Engineer: The target is a penicillin-binding transpeptidase domain-containing protein from Enterobacteriaceae.

Target sequence: LDGGIRISATEQISFLRKLYHNKLHVSERSQRIVKQAMLTEANGDYIIRAKTGYSTRIEPKIGWWVGWVELDDNVWFFAMNMDMPTSDCLGLRQAITKEVLKQEKIIP

Starting minibinder: MSITLVIIQPDDDDDDDDDERKGRIIQYIVRLPPDGGSGTVRIKRGERASPPLLKLVEKIMKIAEKLARKAQ

Predicted complex (target, then binder):
């Protein structure tokens, strides 16, 4: 899907909401397996399930991180993308996203 | 440099609505010129005021500056 660059953050969140609720046109088992593989961080405060991406075929190179945060009985879906001039910046996908989540009081 | 981040909390009664943009939406769009000059930040929120815009812009610009230096 070269459209990783061409899919808006809002469209990615739409897909994620369907996956969260097992509403994609694949088996429920397959969706649960994907969500298990998405597990990125779990602690006593929250769980993050997410997927990274790095599109380098066309300039500008784009990094992205899409997923959700589970905290208490709430879920917050997120999708981010950013220019990625060098792979040394890949960690900033998560760092920027988590800092905004903190500023918005979604995570501690 | 360009950063886009969208965060959505679905409505309480949104059990299978795949028309998705219903709910509380927080959207950050940051555009910075290559030389680190002034940038723009757009924030769209559904029902609530967010933290003061200036502090958030400063924090995002700090992160973007780190990105630009690492690209050197």
């Amino acid at each position: 899907l070269d459209g990783g660059i061409r899919i808006s953050a809002t469209e990615q969140i739409s897909f994620l909401r369907k996956l969260y609720h097992n509403k994609l046109h694949v088996s429920e088992r397959s969706q649960r397996i994907v969500k298990q593989a998405m597990l990125t961080e779990a602690n006593g405060d929250y769980i993050i399930r997410a997927k990274t991406g790095y599109s380098t075929r066309i300039e500008p190179k784009i990094g992205w991180w899409v997923g959700w945060v589970e905290l208490d009985d709430n879920v917050w879906f997120f999708a981010m993308n950013m220019d990625m001039p060098t792979s040394d910046c890949l960690g900033l996908r998560q760092a920027i996203t988590k800092e905004v989540l903190k500023q918005e009081k979604i995570i501690p | 440099m360009s950063i886009t981040l969208v965060i959505i909390q679905p409505d309480d009664d949104d059990d299978d609505d795949d028309d998705e943009r219903k709910g509380r939406i927080i959207q950050y769009i940051v555009r910075l010129p290559p030389d680190g000059g002034s940038g723009t930040v757009r924030i769209k929120r559904g029902e609530r005021a967010s933290p003061p815009l200036l502090k958030l812009v400063e924090k995002i610009m700090k992160i973007a500056e780190k990105l630009a230096r690492k690209a050197q």

Analyst: All structures and outcomes here are computed predictions, not experimental measurements.

Engineer: What happens with binder substitutions Ile3 to Ala, Asp18 to Tyr and Lys59 to Asn?

Analyst: The modelled interface deteriorates, so the starting design remains our template. Ile3 lay against target Met82, Lys59 formed a salt bridge with target Glu99, and Asp18 had no stable partner. Losing those interactions may matter, but the mutant cannot be placed reliably.

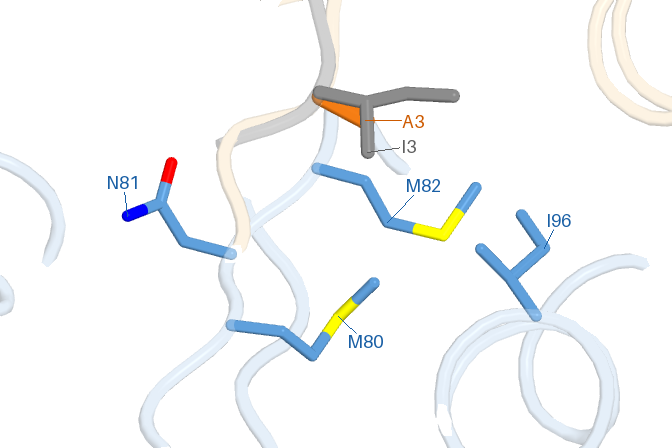
Ile3 to Ala near target Met80, Met82 and Ile96, with the old side chain gray, the new one orange and target residues blue. Each close-up shows one of several predicted models, with close polar atoms joined by dashes; the text goes by what most predictions agree on, which may be fewer bonds.

Engineer: What about Ile8 to Phe, Glu20 to Phe and Ala64 to Tyr?

Analyst: This mutant is predicted to bind more tightly and becomes the template. Phe8 retains contact with target Ile13 and backbone pairing with Phe77, and adds Arg17. Previously unengaged, position 20 now covers target Thr10 and Ile13, and position 64 meets target Pro85. The rings plausibly bury more surface, though their contributions cannot be separated.

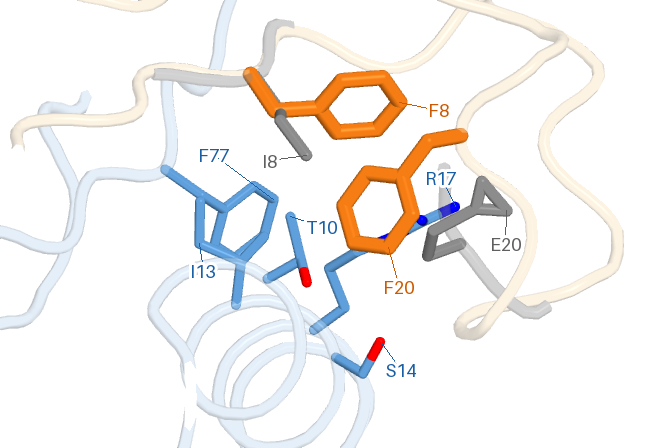
Ile8 to Phe and Glu20 to Phe beside target Thr10, Ile13 and Arg17.

Engineer: And Asp17 to Pro with Tyr28 to Phe?

Analyst: The modelled interface improves, and both carry forward. Pro17 gives up aspartate's bonds to target His21 and Lys23 but adds a backbone hydrogen bond to Ser14, perhaps by stiffening the binder loop. Phe28, lacking the hydroxyl that bonded to target Glu104, rests on nonpolar Ile96 and Val100.

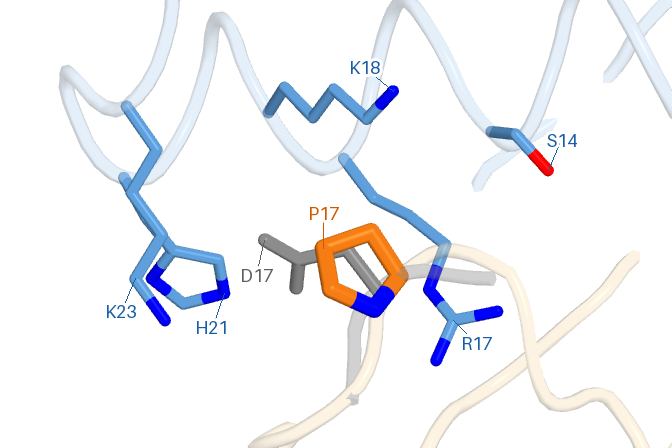
Asp17 to Pro among target Ser14, Arg17, Lys18, His21 and Lys23.

Engineer: How do Gln9 to Pro and Leu53 to Ala fare?

Analyst: Predicted binding is weaker, so the template stands. Pro9 still touches target Trp76 but loses the hydrogen bond to Asn74, and proline generally suits strands poorly. Ala53 only grazes target Gln103, whereas leucine reached Ile96, Glu99 and Val100.

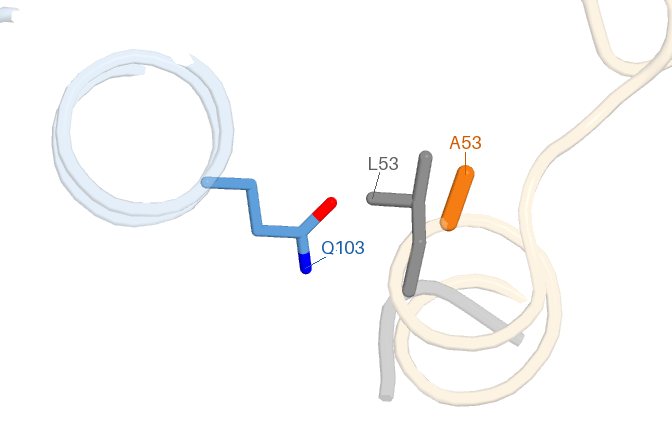
Leu53 to Ala near target Gln103, with the old binder overlaid on the new pose.

Engineer: Suppose we take Leu53 to Ser and Ala68 to Leu?

Analyst: That improves the modelled interface, giving a new template. Ser53 trades leucine's packing for a hydrogen bond to target Gln103, so bulk there appears dispensable. Position 68 has no lasting target contact before or after, though an indirect contribution remains possible.

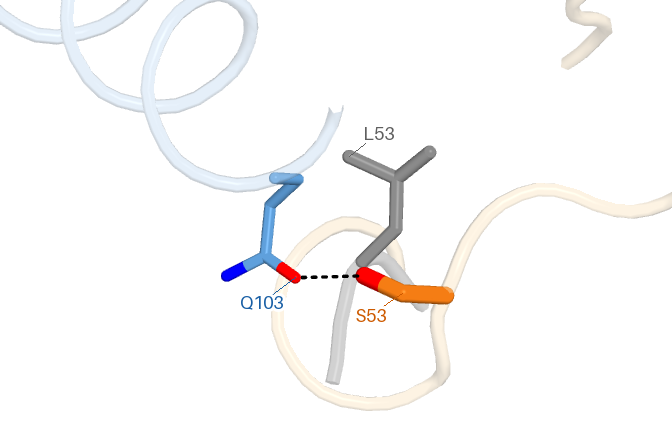
Leu53 to Ser near target Gln103, with the old binder overlaid on the new pose.

Engineer: What do Ile7 to Leu and Ile63 to Leu do?

Analyst: The mutant is predicted to bind more weakly and is set aside. Leu7 exchanges target Ile106 for Phe78, and binder Gln9 loses its bond to target Asn74. On the binder helix, Ile63 sat against target Leu92 and Ile96, while leucine merely brushes Leu92. Side-chain branching seems to matter at one or both sites.

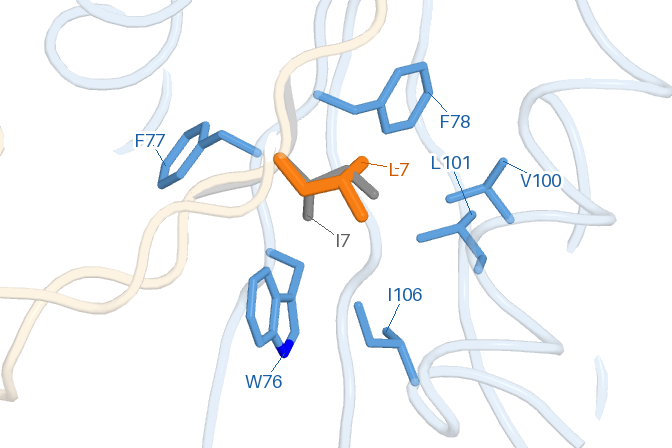
Ile7 to Leu among target Trp76, Phe78, Leu101 and Ile106.

Engineer: How about Gln27 to Glu with Gly39 to Ala?

Analyst: The modelled interface deteriorates sharply, and neither is kept. Neither position steadily touches the target in either form, so direct contacts don't explain it. Elsewhere, binder Leu56 and Ile63 lose target Val100 and Ile96, respectively.

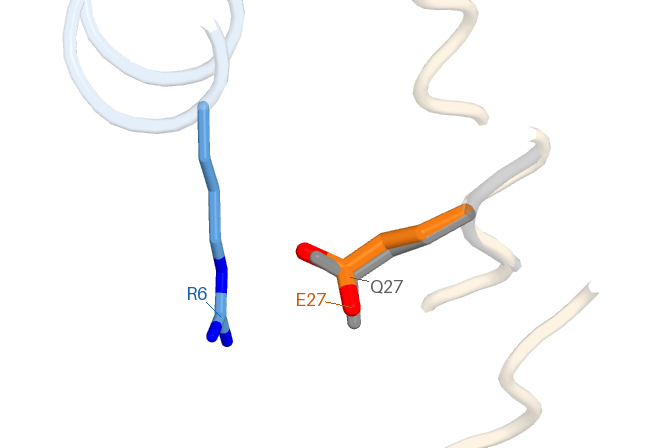
Gln27 to Glu, shown with target Arg6.

Engineer: And Val6 to Leu, Phe20 to Leu and Ile63 to Lys?

Analyst: This one is predicted to bind far more weakly, leaving the template unchanged. Leu6 adds target Thr10, but Leu20 loses target Ile13 and Lys63 loses target Ile96. Reduced cover on these hydrophobic patches is a plausible cause.

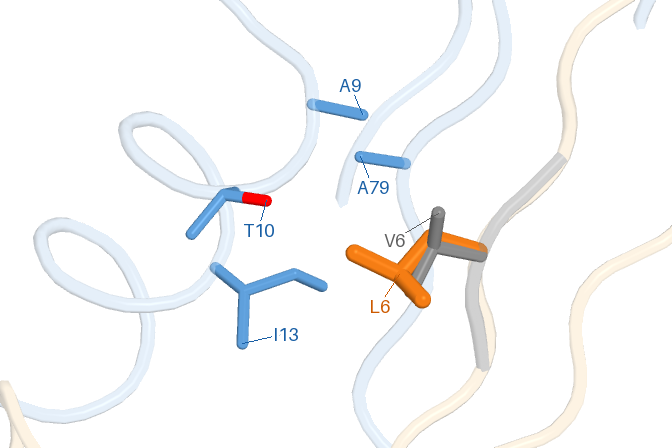
Val6 to Leu beside target Ala9, Thr10, Ile13 and Ala79.

Engineer: What if Ile7 to Leu comes with Ile29 to Asp?

Analyst: The modelled interface deteriorates, so both are dropped. Leu7 again swaps target Ile106 for Phe78, and the bond to target Asn74 disappears. Neither residue at 29 engages the target, though aspartate could unsettle that binder strand.

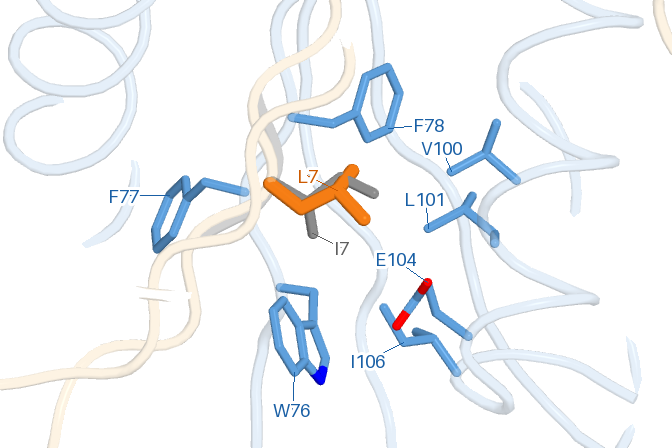
Ile7 to Leu with target Trp76, Phe78, Glu104 and Ile106.

Engineer: What comes of Leu5 to Lys and Ile7 to Tyr?

Analyst: Much weaker binding is predicted, and the template stays. Leu5 nestled against target Met80, Thr97 and Val100, and Ile7 against target Trp76, Leu101 and Ile106. Neither replacement holds a contact, and the binder sits differently. This largely nonpolar surface probably cannot accommodate the charge, the larger ring, or both.

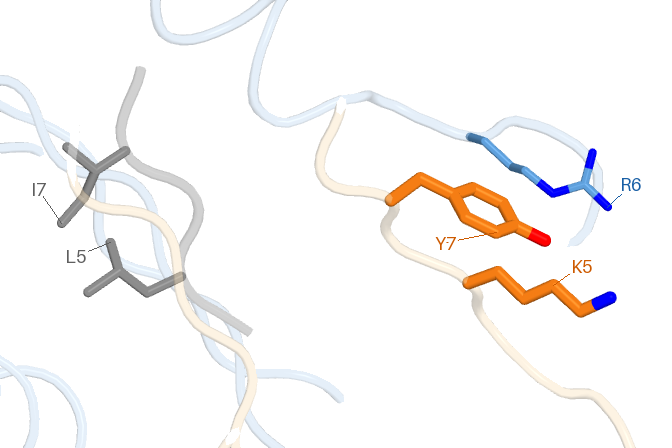
Leu5 to Lys and Ile7 to Tyr with target Arg6, the old binder overlaid on the new pose.

Engineer: And Ile7 to Leu alongside Leu67 to Thr?

Analyst: The pair is predicted to bind more weakly and is not retained. Thr67 meets target Cys89 and Leu92, where leucine only skimmed Cys89. However, Leu7 makes the same exchange as before, the bond to target Asn74 goes, and binder Ile63 leaves target Ile96.

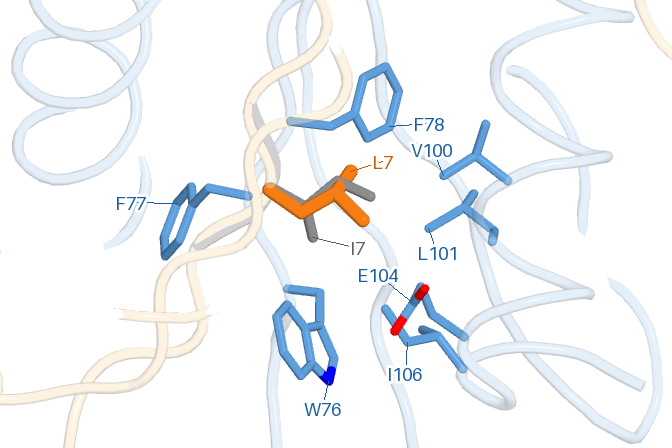
Ile7 to Leu near target Trp76, Phe78, Val100 and Ile106.

Engineer: How do Gln9 to Asn and Asp15 to Thr compare with the template?

Analyst: They make the modelled interface deteriorate and are discarded. Asn9 keeps target Asn74 and Trp76 and adds a hydrogen bond to the Val75 backbone, while position 15 stays unengaged. Those contacts don't explain the decline, but binder Ile7 losing target Ile106, and Leu56 losing target Val100, might.

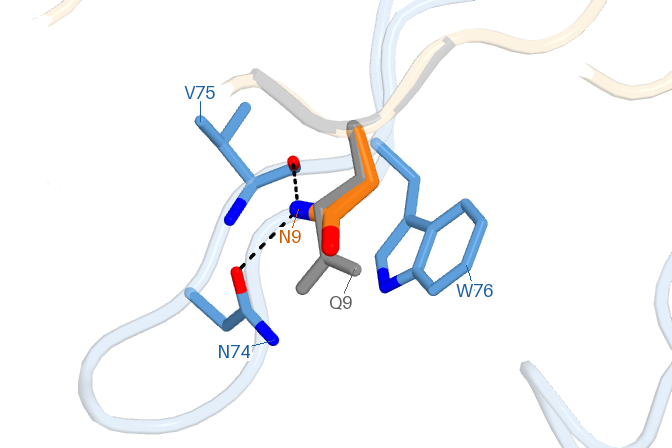
Gln9 to Asn beside target Asn74, Val75 and Trp76.

Engineer: What about Gln9 to Ile with Asp18 to Asn?

Analyst: Binding is expected to be weaker, so neither carries forward. Ile9 touches target Trp76, but its side chain cannot hydrogen-bond to Asn74. Asn18 replaces a hydrogen bond to target Ser14 with glancing contacts. Either polar loss could contribute.

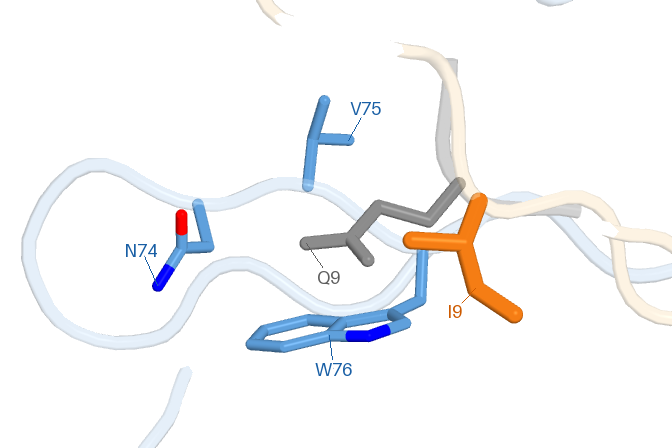
Gln9 to Ile beside target Asn74, Val75 and Trp76.

Engineer: And Ile3 to Ala with Pro17 to Phe?

Analyst: The modelled interface deteriorates greatly, and the template holds. Ala3 still meets target Met82, with less bulk to bury. Phe17 spreads over target Arg17, Lys18, His21 and Lys23, but binder Asp14 loses its hold on His21. The ring may displace a useful neighbour, or the loop may miss proline's rigidity.

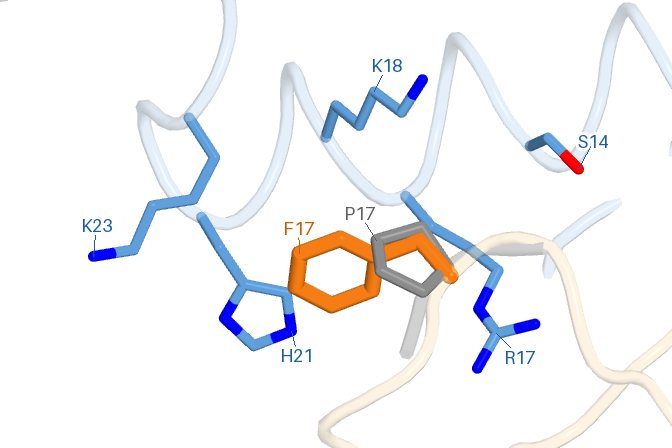
Pro17 to Phe among target Ser14, Arg17, Lys18, His21 and Lys23.

Engineer: What follows from Ser2 to Pro, Ile7 to Leu and Ile63 to Leu?

Analyst: This mutant is predicted to bind far more weakly and is rejected. The leucines repeat their earlier losses of target Ile106 and Ile96. That pair alone did less harm, which implicates Pro2. It keeps one backbone bond to target Asp83 but loses the other, plausibly because proline has no amide hydrogen.

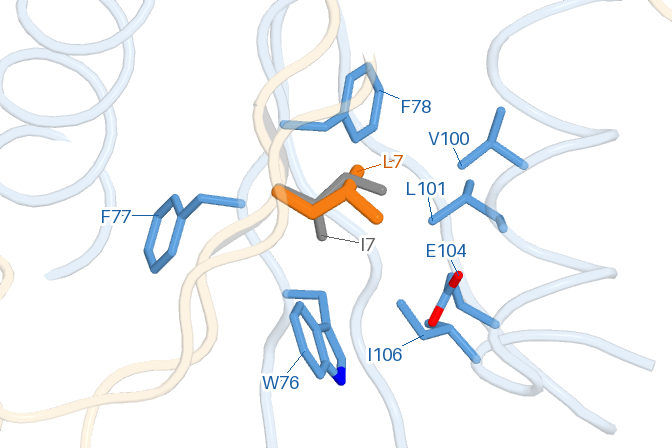
Ile7 to Leu amid target Trp76, Phe78, Leu101 and Ile106.

Engineer: How about Ile3 to Met and Leu56 to Glu?

Analyst: The modelled interface deteriorates markedly, so neither is adopted. Met3 reaches target Met80 as well as Met82. Glu56 abandons leucine's packing against target Glu99 and Val100, possibly repelled by Glu99, and binder Ser53 loses its bond to target Gln103.

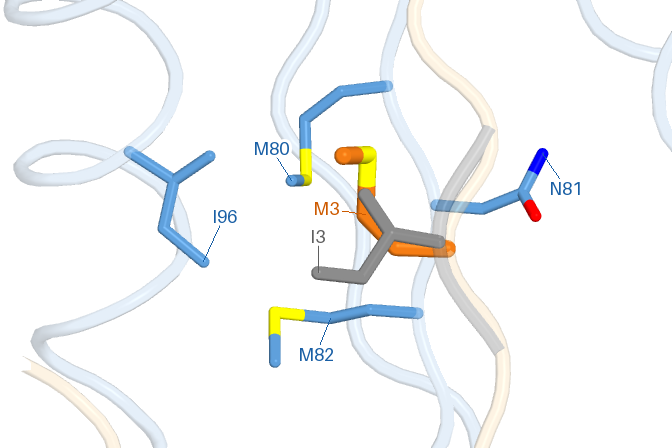
Ile3 to Met near target Met80, Met82 and Ile96.

Engineer: Which design is best overall?

Analyst: The template carrying Ile8 to Phe, Asp17 to Pro, Glu20 to Phe, Tyr28 to Phe, Leu53 to Ser, Ala64 to Tyr and Ala68 to Leu. It is predicted to bind far more tightly than the start.

Its sequence: MSITLVIFQPDDDDDDPDDFRKGRIIQFIVRLPPDGGSGTVRIKRGERASPPSLKLVEKIMKIYEKLLRKAQ

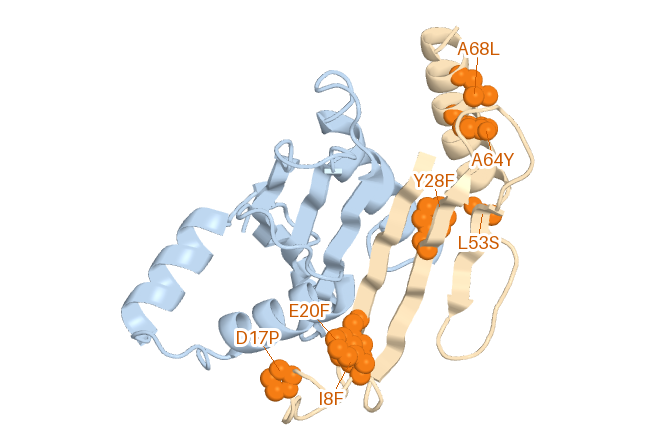
The final complex, with the target pale blue, the binder pale orange and side chains that differ from the start as orange spheres.

Engineer: So what does this target want from a binder?

Analyst: The predictions favor a strand whose positions 2, 4, 6 and 8 pair with the backbone of target Asp83, Asn81, Ala79 and Phe77. Between them, binder Ile3, Leu5 and Ile7 supply aliphatic packing, followed by Gln9 bonding to target Asn74. They also favor aromatics at 8 and 20 over target Ile13, and a Pro17 loop whose backbone bonds to target Ser14 and Arg17.

Along the target helix bearing Ile96 and Val100, the favored binder residues are nonpolar Phe28, Leu56, Ile60 and Ile63. Around them, binder Arg45, Ser53 and Lys59 provide polar partners for target Glu104, Gln103 and Glu99, respectively.

Mutants with proline in the pairing strand, charge at 5, 56 or 63, or replacements at 3, 7 or 9 are all disfavored. Because the substitutions came in groups, these preferences for individual positions remain inferences.